Mutational analysis of a minibinder against a putative pterin-4-alpha-carbinolamine dehydratase

The target was a putative pterin-4-alpha-carbinolamine dehydratase from Dokdonia.

Target sequence: MKLTDDQINNRLEDFPDWEYDDNAIHTTIEFENFREVFATMTRIAFECEKMDHHPTWTNTYNELEISLNTHDADGVTEKDFDLAAAIDDILGA

Starting minibinder sequence: GSEEEEKAGKGLRMKIEFDKNDNPEVEIYAEMPDDPDAREEMKENLRWQEAFAEWILRRFRKS

This is the structural model for those sequences.
Amino acid sequence: MKLTDDQINNRLEDFPDWEYDDNAIHTTIEFENFREVFATMTRIAFECEKMDHHPTWTNTYNELEISLNTHDADGVTEKDFDLAAAIDDILGA
Amino acid sequence: GSEEEEKAGKGLRMKIEFDKNDNPEVEIYAEMPDDPDAREEMKENLRWQEAFAEWILRRFRKS
């Protein structure tokens, strides 16, 4: 179910690398090179398949922008935060 | 930002988004450099992006 702005901002306190804007949560990561971005995108893609949820992502050479919301809810849901947590685990593992 | 960081990334971009029906859409933009070594590296990276895009399109497309 769609989260309120207050709920989203509260949840983001556990996600310091993510920001809430434009009805989505966003992060931008810079990697050392394209190989690292590609490997990371591949790991994220498998999580997306497993969770049946997907981001908007833009890879610009060594940068990866990720934006999450839930189209059916027209906003941010717990699914978005579940995927954000999985992404953070991949980035921090 | 740093000028070293600014040199990275302008010539190769892939955007993957999902439309309102949850079908994937992919855009790839590549500005081919004149330098032969940079061109070869970009061609290899583009090949990897295309393979990734094909996998996303095949796996997530709804019939």
């Amino acid at each position: 179910m769609k989260l309120t702005d207050d709920q989203i901002n509260n949840r983001l306190e556990d996600f310091p690398d993510w920001e809430y804007d434009d009805n989505a949560i966003h992060t931008t990561i810079e990697f050392e090179n394209f190989r690292e971005v590609f490997a990371t995108m591949t790991r994220i893609a498998f999580e997306c398949e497993k969770m049946d949820h997907h981001p908007t992502w833009t890879n610009t050479y060594n940068e990866l922008e990720i934006s999450l919301n839930t189209h059916d809810a027209d906003g941010v849901t717990e699914k978005d935060f579940d995927l954000a947590a999985a992404i953070d685990d991949i980035l921090g593992a | 930002g740093s000028e070293e960081e600014e040199k990275a990334g302008k010539g190769l971009r892939m955007k993957i988004e999902f439309d309102k029906n949850d079908n994937p859409e992919v855009e790839i933009y590549a500005e081919m450099p004149d330098d032969p070594d940079a061109r070869e590296e970009m061609k290899e990276n583009l090949r990897w992006q295309e393979a990734f895009a094909e996998w996303i399109l095949r796996r997530f497309r709804k019939s």

All structures and binding changes described here came from a computational model that assessed predicted interfaces, and none was measured.

1. The first design, E17S, could be called neutral for predicted binding to the target. Glu17, on the binder's first strand, had rested against the target's Thr56, whereas the shorter serine hardly reached it. That contact therefore appeared to contribute little, and the starting design remained the parent sequence, the one to which the next mutation was applied.

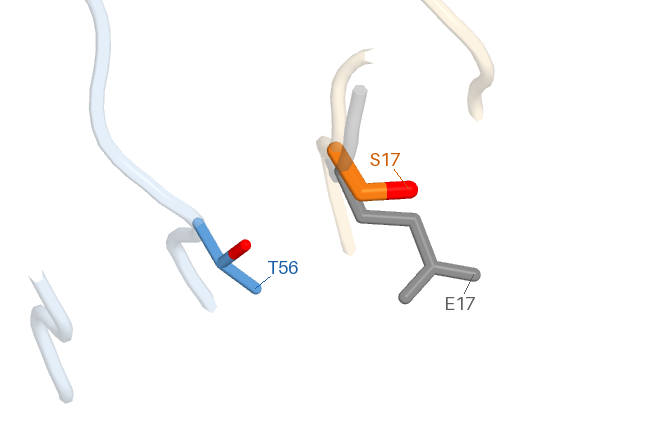
Close-up of E17S beside target Thr56, with the old side chain in gray, the new one in orange and the target residue in blue. These views use one predicted model apiece and draw its polar contacts as dashes; the text counts only contacts that most of the models share.

2. The complex formed with the binder bearing G9L was predicted to be tighter than that of the parent sequence. Gly9, in the first helix, had only grazed target Thr60 and Tyr61, while leucine packed against Tyr61. Binder Glu6 also gained contact with Tyr61 and a hydrogen bond to target Asn62, although it approached the like-charged target Glu30. Covering the aromatic ring with a nonpolar side chain probably helped, together with these neighbouring changes. G9L was carried forward.

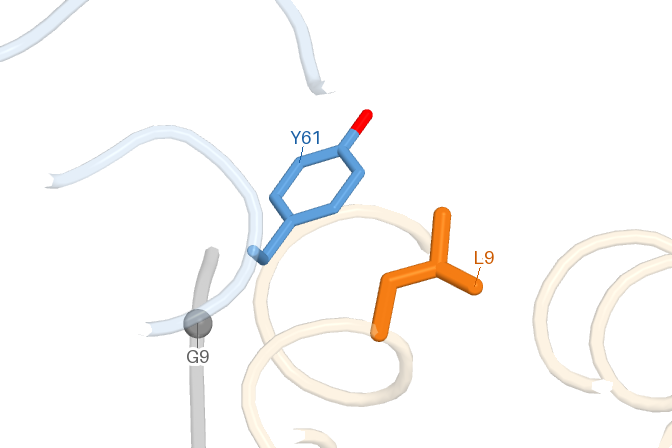
G9L beside target Tyr61, with the old binder superimposed on the new pose.

3. Introduced into the parent sequence, F60W produced no net change in computed binding. Phe60, at the end of the binder's second helix, had contacted target Cys48 and Glu49, and the larger indole spread across target Ala45, Cys48, His54 and Trp57. Meanwhile, binder Asp22 lost its hydrogen bond to target His71. The broader contact brought no evident benefit in this background, and the parent sequence was kept.

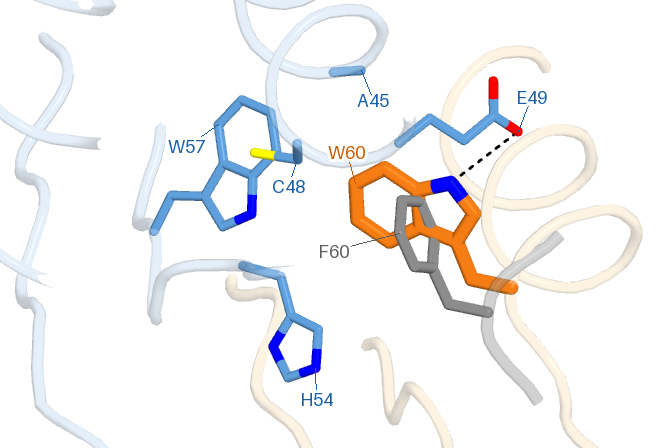
F60W among target Ala45, Cys48, Glu49, His54 and Trp57.

4. With D22G, the predicted affinity stayed about where it was. Asp22, on the binder's second strand, had hydrogen-bonded to target His71 while lying near the negatively charged target Asp72. Glycine merely brushed target His54, which binder Phe60 now also contacted. Relief of charge repulsion may have balanced the lost hydrogen bond. The mutation was not retained.

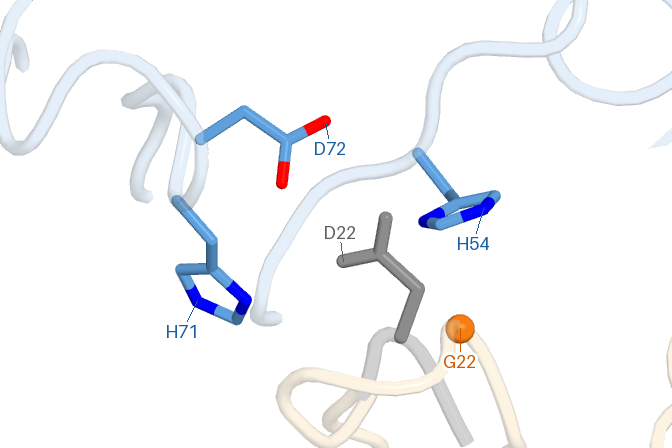
D22G with target His54, His71 and Asp72.

5. Following R59P, the binder was expected to bind the target more weakly. Arg59, in the second helix, had formed a salt bridge with target Glu49, and proline made no lasting contact in its place. Binder Arg58 took over the pairing with Glu49, but binder Phe60 lost contact with target Cys48. Proline lacks a backbone amide hydrogen and may have distorted the end of the helix. The design was set aside.

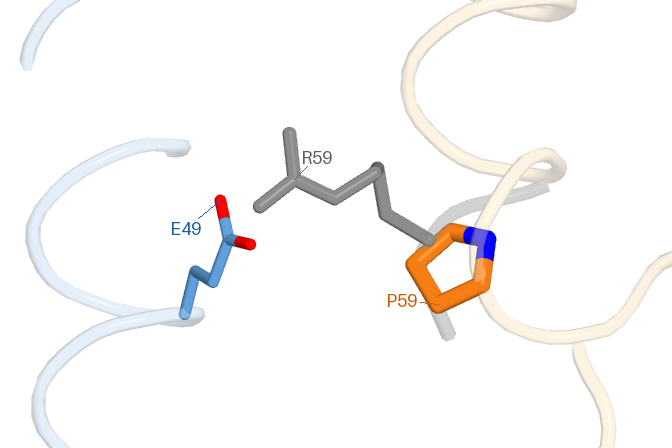
R59P near target Glu49.

6. The R59K variant was assessed against the parent sequence, and its modelled binding was judged equivalent. Lysine lay against target Glu49 and preserved the salt bridge that arginine had made, although the hydrogen bond from binder Asp22 to target His71 disappeared. Either long, positively charged, helix-compatible residue thus seemed adequate here. Arg59 stayed in the parent sequence.

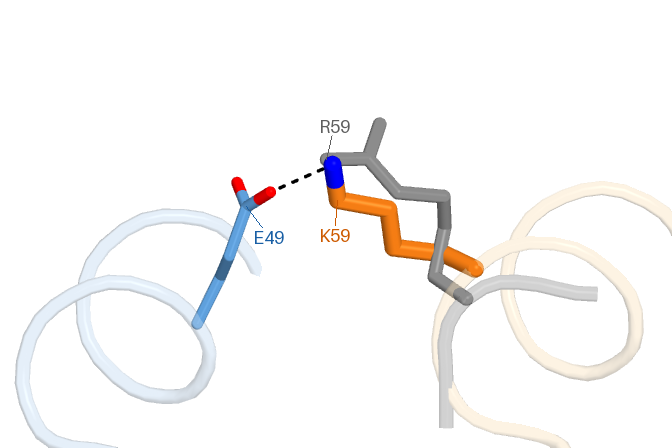
R59K near target Glu49.

7. L9I could be called a heavy loss for predicted binding. Isoleucine contacted target Tyr61 as leucine had, but binder Glu6 lost its contact with that ring, its hydrogen bond to target Asn62 and its proximity to target Glu30. A new hydrogen bond from binder Glu41 to Tyr61 did not compensate. Isoleucine branches next to the backbone and suits helices less well than leucine, so it may have changed how the first helix sat against the target. Leu9 was kept.

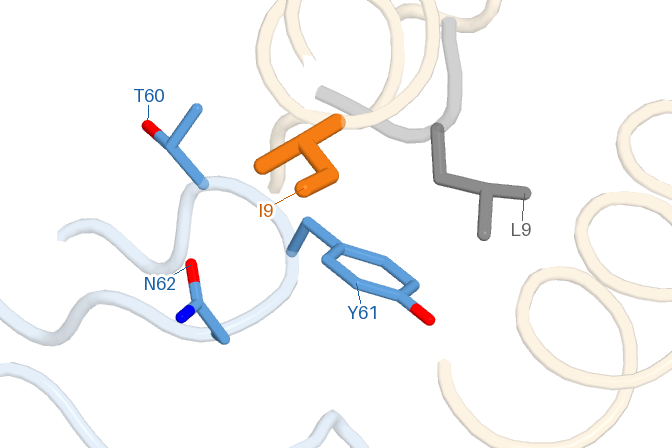
L9I with target Thr60, Tyr61 and Asn62.

8. The complex formed with the binder bearing both I16T and F60W was predicted to be tighter than that of the parent sequence. On the first strand, Thr16 kept isoleucine's backbone pairing and packing with target Trp57 and added a further hydrogen bond to it. Binder Trp60 extended from phenylalanine's site at target Cys48 and Glu49 to reach Ala45, His54, Pro55 and Trp57, and it hydrogen-bonded to Glu49. Among other shifts, binder Phe52 reached target Thr42, while binder Asp19 lost its backbone hydrogen bond to target His71. Since F60W alone had been neutral, the mutations may have cooperated around Trp57, which both residues touched. Both were carried forward.

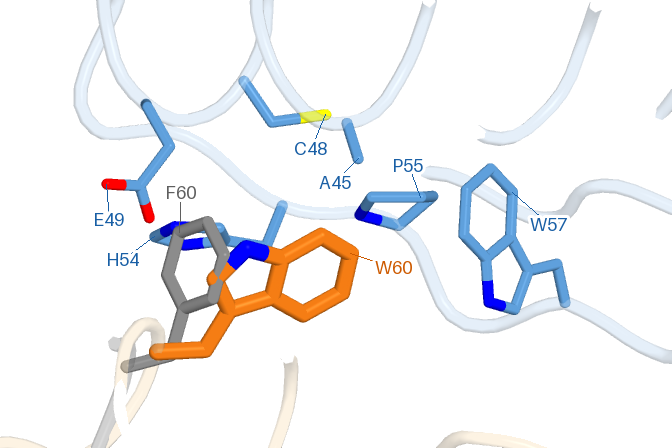
F60W among target Ala45, Cys48, Glu49, His54, Pro55 and Trp57.

9. Introduced into the new parent sequence, R13W produced a large loss in computed binding. Tryptophan kept arginine's contact from the first strand to target Thr58. Nearby, however, binder Lys10 lost its salt bridge with target Glu63, and binder Glu6 lost its hydrogen bond to target Asn62. A rigid, bulky ring in place of a flexible side chain plausibly disturbed this polar network. Arg13 was retained.

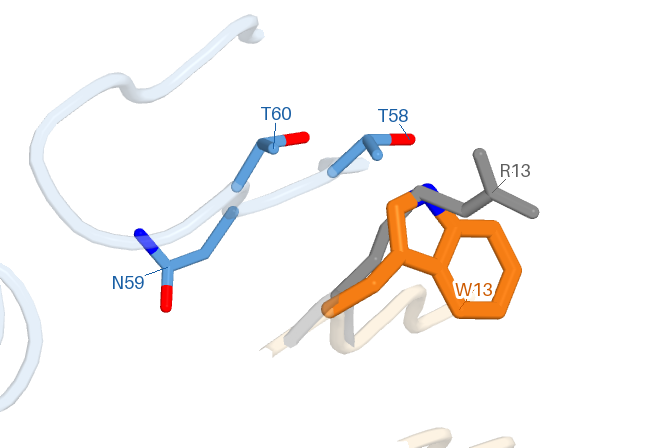
R13W beside target Thr58, Asn59 and Thr60.

10. With L9F and W55R together, the predicted affinity fell sharply. Binder Phe9 still met target Tyr61, but the links from binder Glu6 and Lys10 to target Asn62 and Glu63 were again lost. In the second helix, Trp55 had covered target Ala45, Phe46 and Glu49, whereas arginine kept Phe46, formed a salt bridge with Glu49 and gave up Ala45. An oversized residue at position 9, reduced nonpolar cover at position 55, or both could have been responsible. Neither mutation was kept.

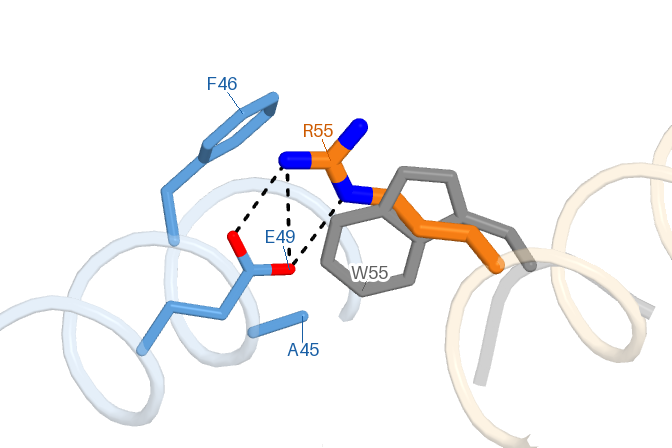
W55R with target Ala45, Phe46 and Glu49.

11. Following V26I and K43E, the binder was expected to bind more weakly. Neither position 26, on the second strand, nor position 43, in the second helix, made a persistent contact with the target before or after mutation. The contacts therefore did not explain the result, although an effect on the binder's fold or overall charge was possible. The parent sequence was unchanged.

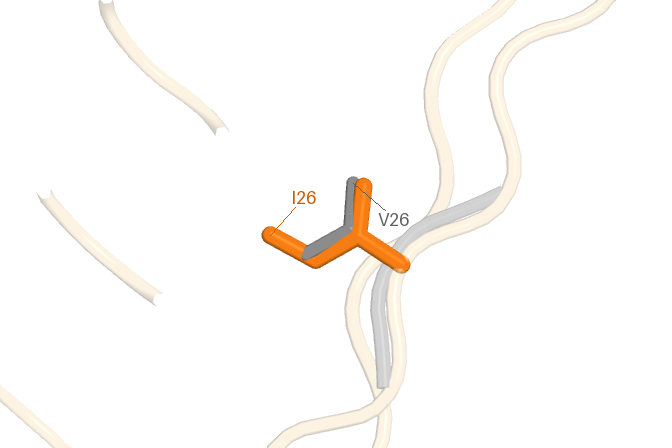
V26I, with no target residue close enough to be drawn.

12. The W60F variant was assessed against the parent sequence, and its modelled binding was judged far worse. Phenylalanine retreated to target Cys48 and Glu49, giving up the hydrogen bond to Glu49 and the contacts with Ala45, His54, Pro55 and Trp57. Binder Phe52 and Trp55 also lost contact with target Thr42 and Glu49, respectively. This reversion isolated the contribution of Trp60, which mattered greatly alongside Thr16 despite having made no difference alongside Ile16. The positions appeared to be coupled, and Trp60 was retained.

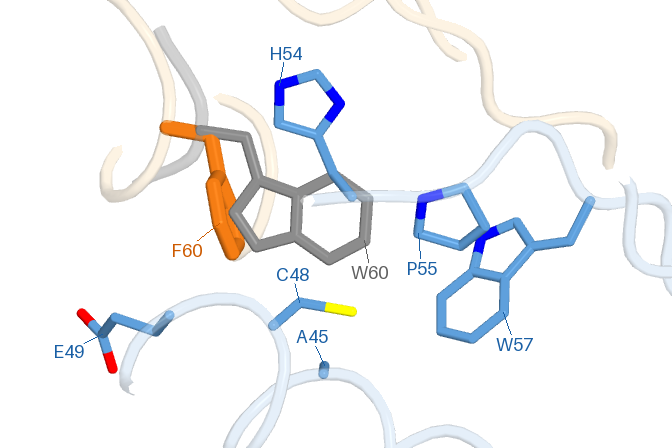
W60F among target Ala45, Cys48, Glu49, His54, Pro55 and Trp57.

13. M14W could be called a severe setback for predicted binding. Met14, on the binder's first strand, had paired through its backbone with target Asn59. The mutant could not be placed reliably on the target, so its contacts could not be interpreted. One possibility was that the indole was too large to fit while the strands remained paired. Met14 was kept.

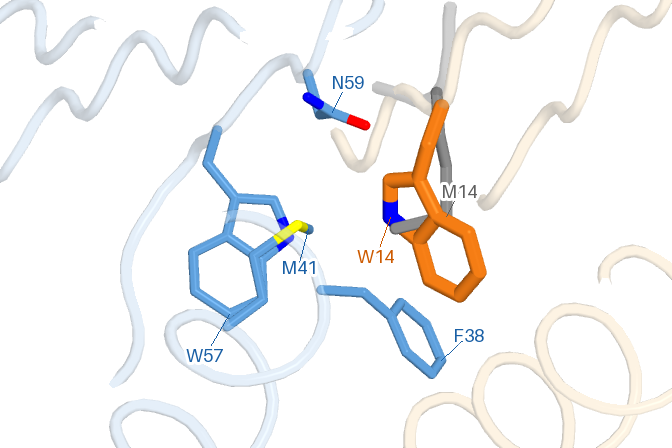
M14W with target Phe38, Met41, Trp57 and Asn59.

14. The complex formed with the binder bearing Q49L was predicted to be tighter than that of the parent sequence. Gln49, in the binder's second helix, had touched target Phe34 and hydrogen-bonded to target Asn59. Leucine gave up that bond and nestled against target Phe34 and Phe38, while binder Lys15 eased away from target Thr58. Nonpolar contact with this aromatic patch was apparently worth more than the amide's hydrogen bond. Q49L was carried forward.

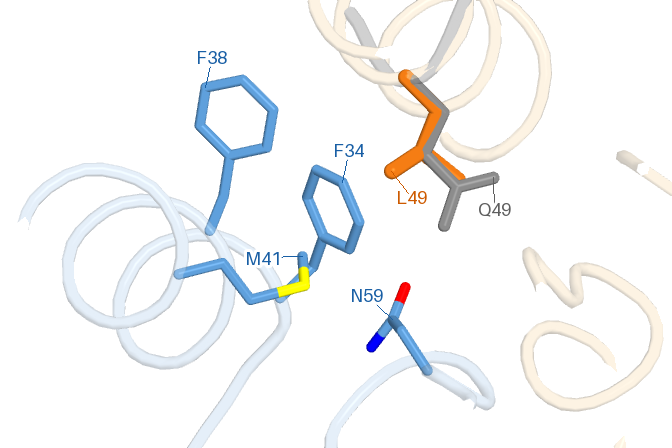
Q49L with target Phe34, Phe38, Met41 and Asn59.

15. Introduced into this parent sequence, R61P produced a loss in computed binding. Position 61 lay in the loop after the binder's second helix, and neither arginine nor proline engaged the target consistently. Elsewhere, binder Asp22 ceased to pack against target His71. Proline may have constrained the backbone next to binder Trp60, but the contacts gave no direct explanation. The mutation was discarded.

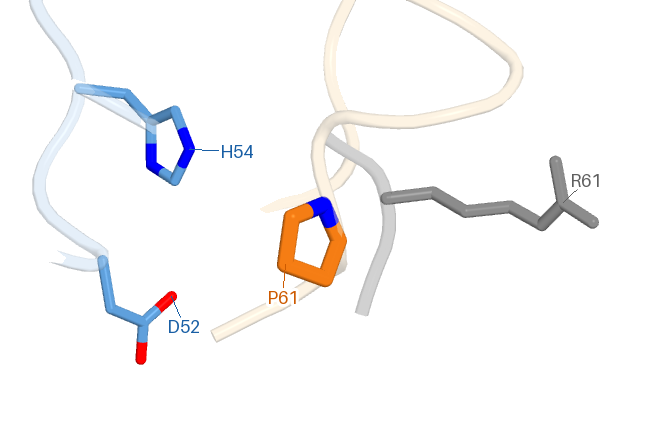
R61P near target Asp52 and His54.

16. With K15H, the predicted affinity remained essentially unchanged. Lys15, on the first strand, had only skimmed target Trp57 and Thr58, whereas histidine hydrogen-bonded to Thr58 and to the backbone of Trp57. These bonds may simply have replaced comparable ones with water, leaving little net gain. Lys15 remained in the parent sequence.

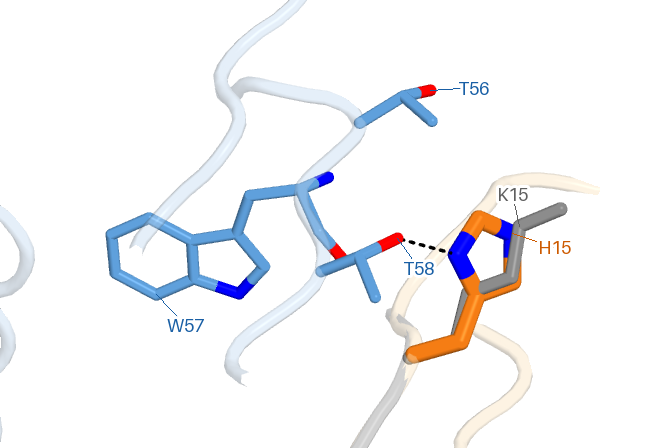
K15H beside target Thr56, Trp57 and Thr58.

17. Following K20E and W48H, the binder was expected to bind the target more weakly. Lys20, in a loop, had lightly touched target His71, and glutamate made no stable contact. In the second helix, His48 still met target Phe38, but with a smaller, more polar ring than tryptophan. The binder's tail gained contacts with target His54 and His71, while binder Lys10 and Trp60 lost those with target Thr60 and Cys48, respectively. Poorer cover of Phe38 was a plausible cause, but it could not be separated from the charge reversal. Neither mutation was adopted.

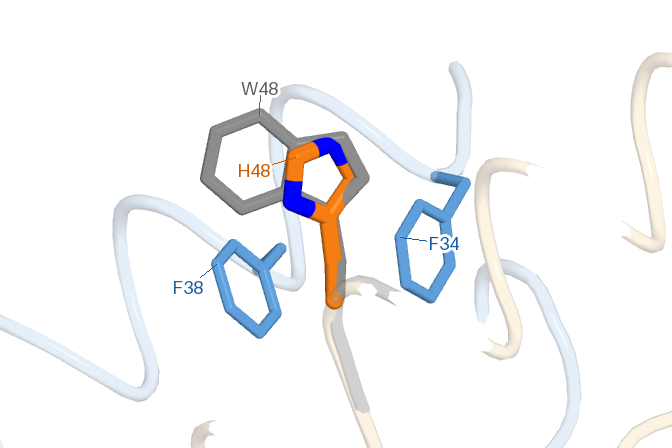
W48H beside target Phe34 and Phe38.

The best design overall was design 14, which carried G9L, I16T, Q49L and F60W. Its predicted binding was far better than that of the starting design, and its interface was modelled with confidence.

Final minibinder sequence: GSEEEEKALKGLRMKTEFDKNDNPEVEIYAEMPDDPDAREEMKENLRWLEAFAEWILRRWRKS

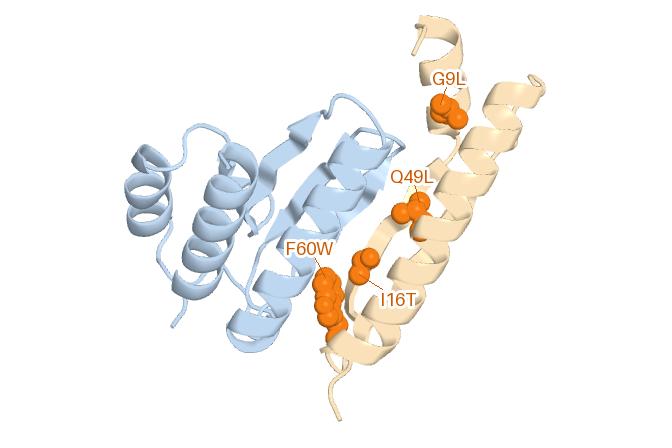
The whole final complex, with the target in pale blue, the binder in pale orange and the side chains that differ from the start as orange spheres.

Taken together, the predictions favoured a binder that paired a strand with the target and laid a helix across the neighbouring nonpolar surface. Binder Leu12, Met14 and Thr16 made backbone hydrogen bonds to target Tyr61, Asn59 and Trp57, respectively. Along the second helix, aromatic and aliphatic side chains predominated: binder Trp48, Leu49, Phe52 and Trp55 covered the target face containing Phe34, Phe38, Met41, Ala45 and Phe46, with leucine preferred to glutamine at position 49. Tryptophan at binder position 60 was favoured when accompanied by threonine at position 16, both meeting target Trp57. Leucine was the best residue tried at binder position 9, against target Tyr61, and either arginine or lysine at position 59 suited target Glu49.

The predictions disfavoured tryptophan at binder positions 13 and 14, isoleucine at 9, proline at 59 or 61, and phenylalanine at 60 once Thr16 was present. The combinations L9F with W55R, V26I with K43E, and K20E with W48H were also disfavoured, although their individual effects were unresolved. Several large losses coincided with disruption of the polar links from binder Glu6 and Lys10 to target Asn62 and Glu63, which therefore seemed worth preserving. By contrast, the mutations tried at binder positions 15, 17 and 22 mattered little. Overall, the predictions favoured well-fitting side chains against the target's aromatic residues over added bulk or hydrogen bonds alone.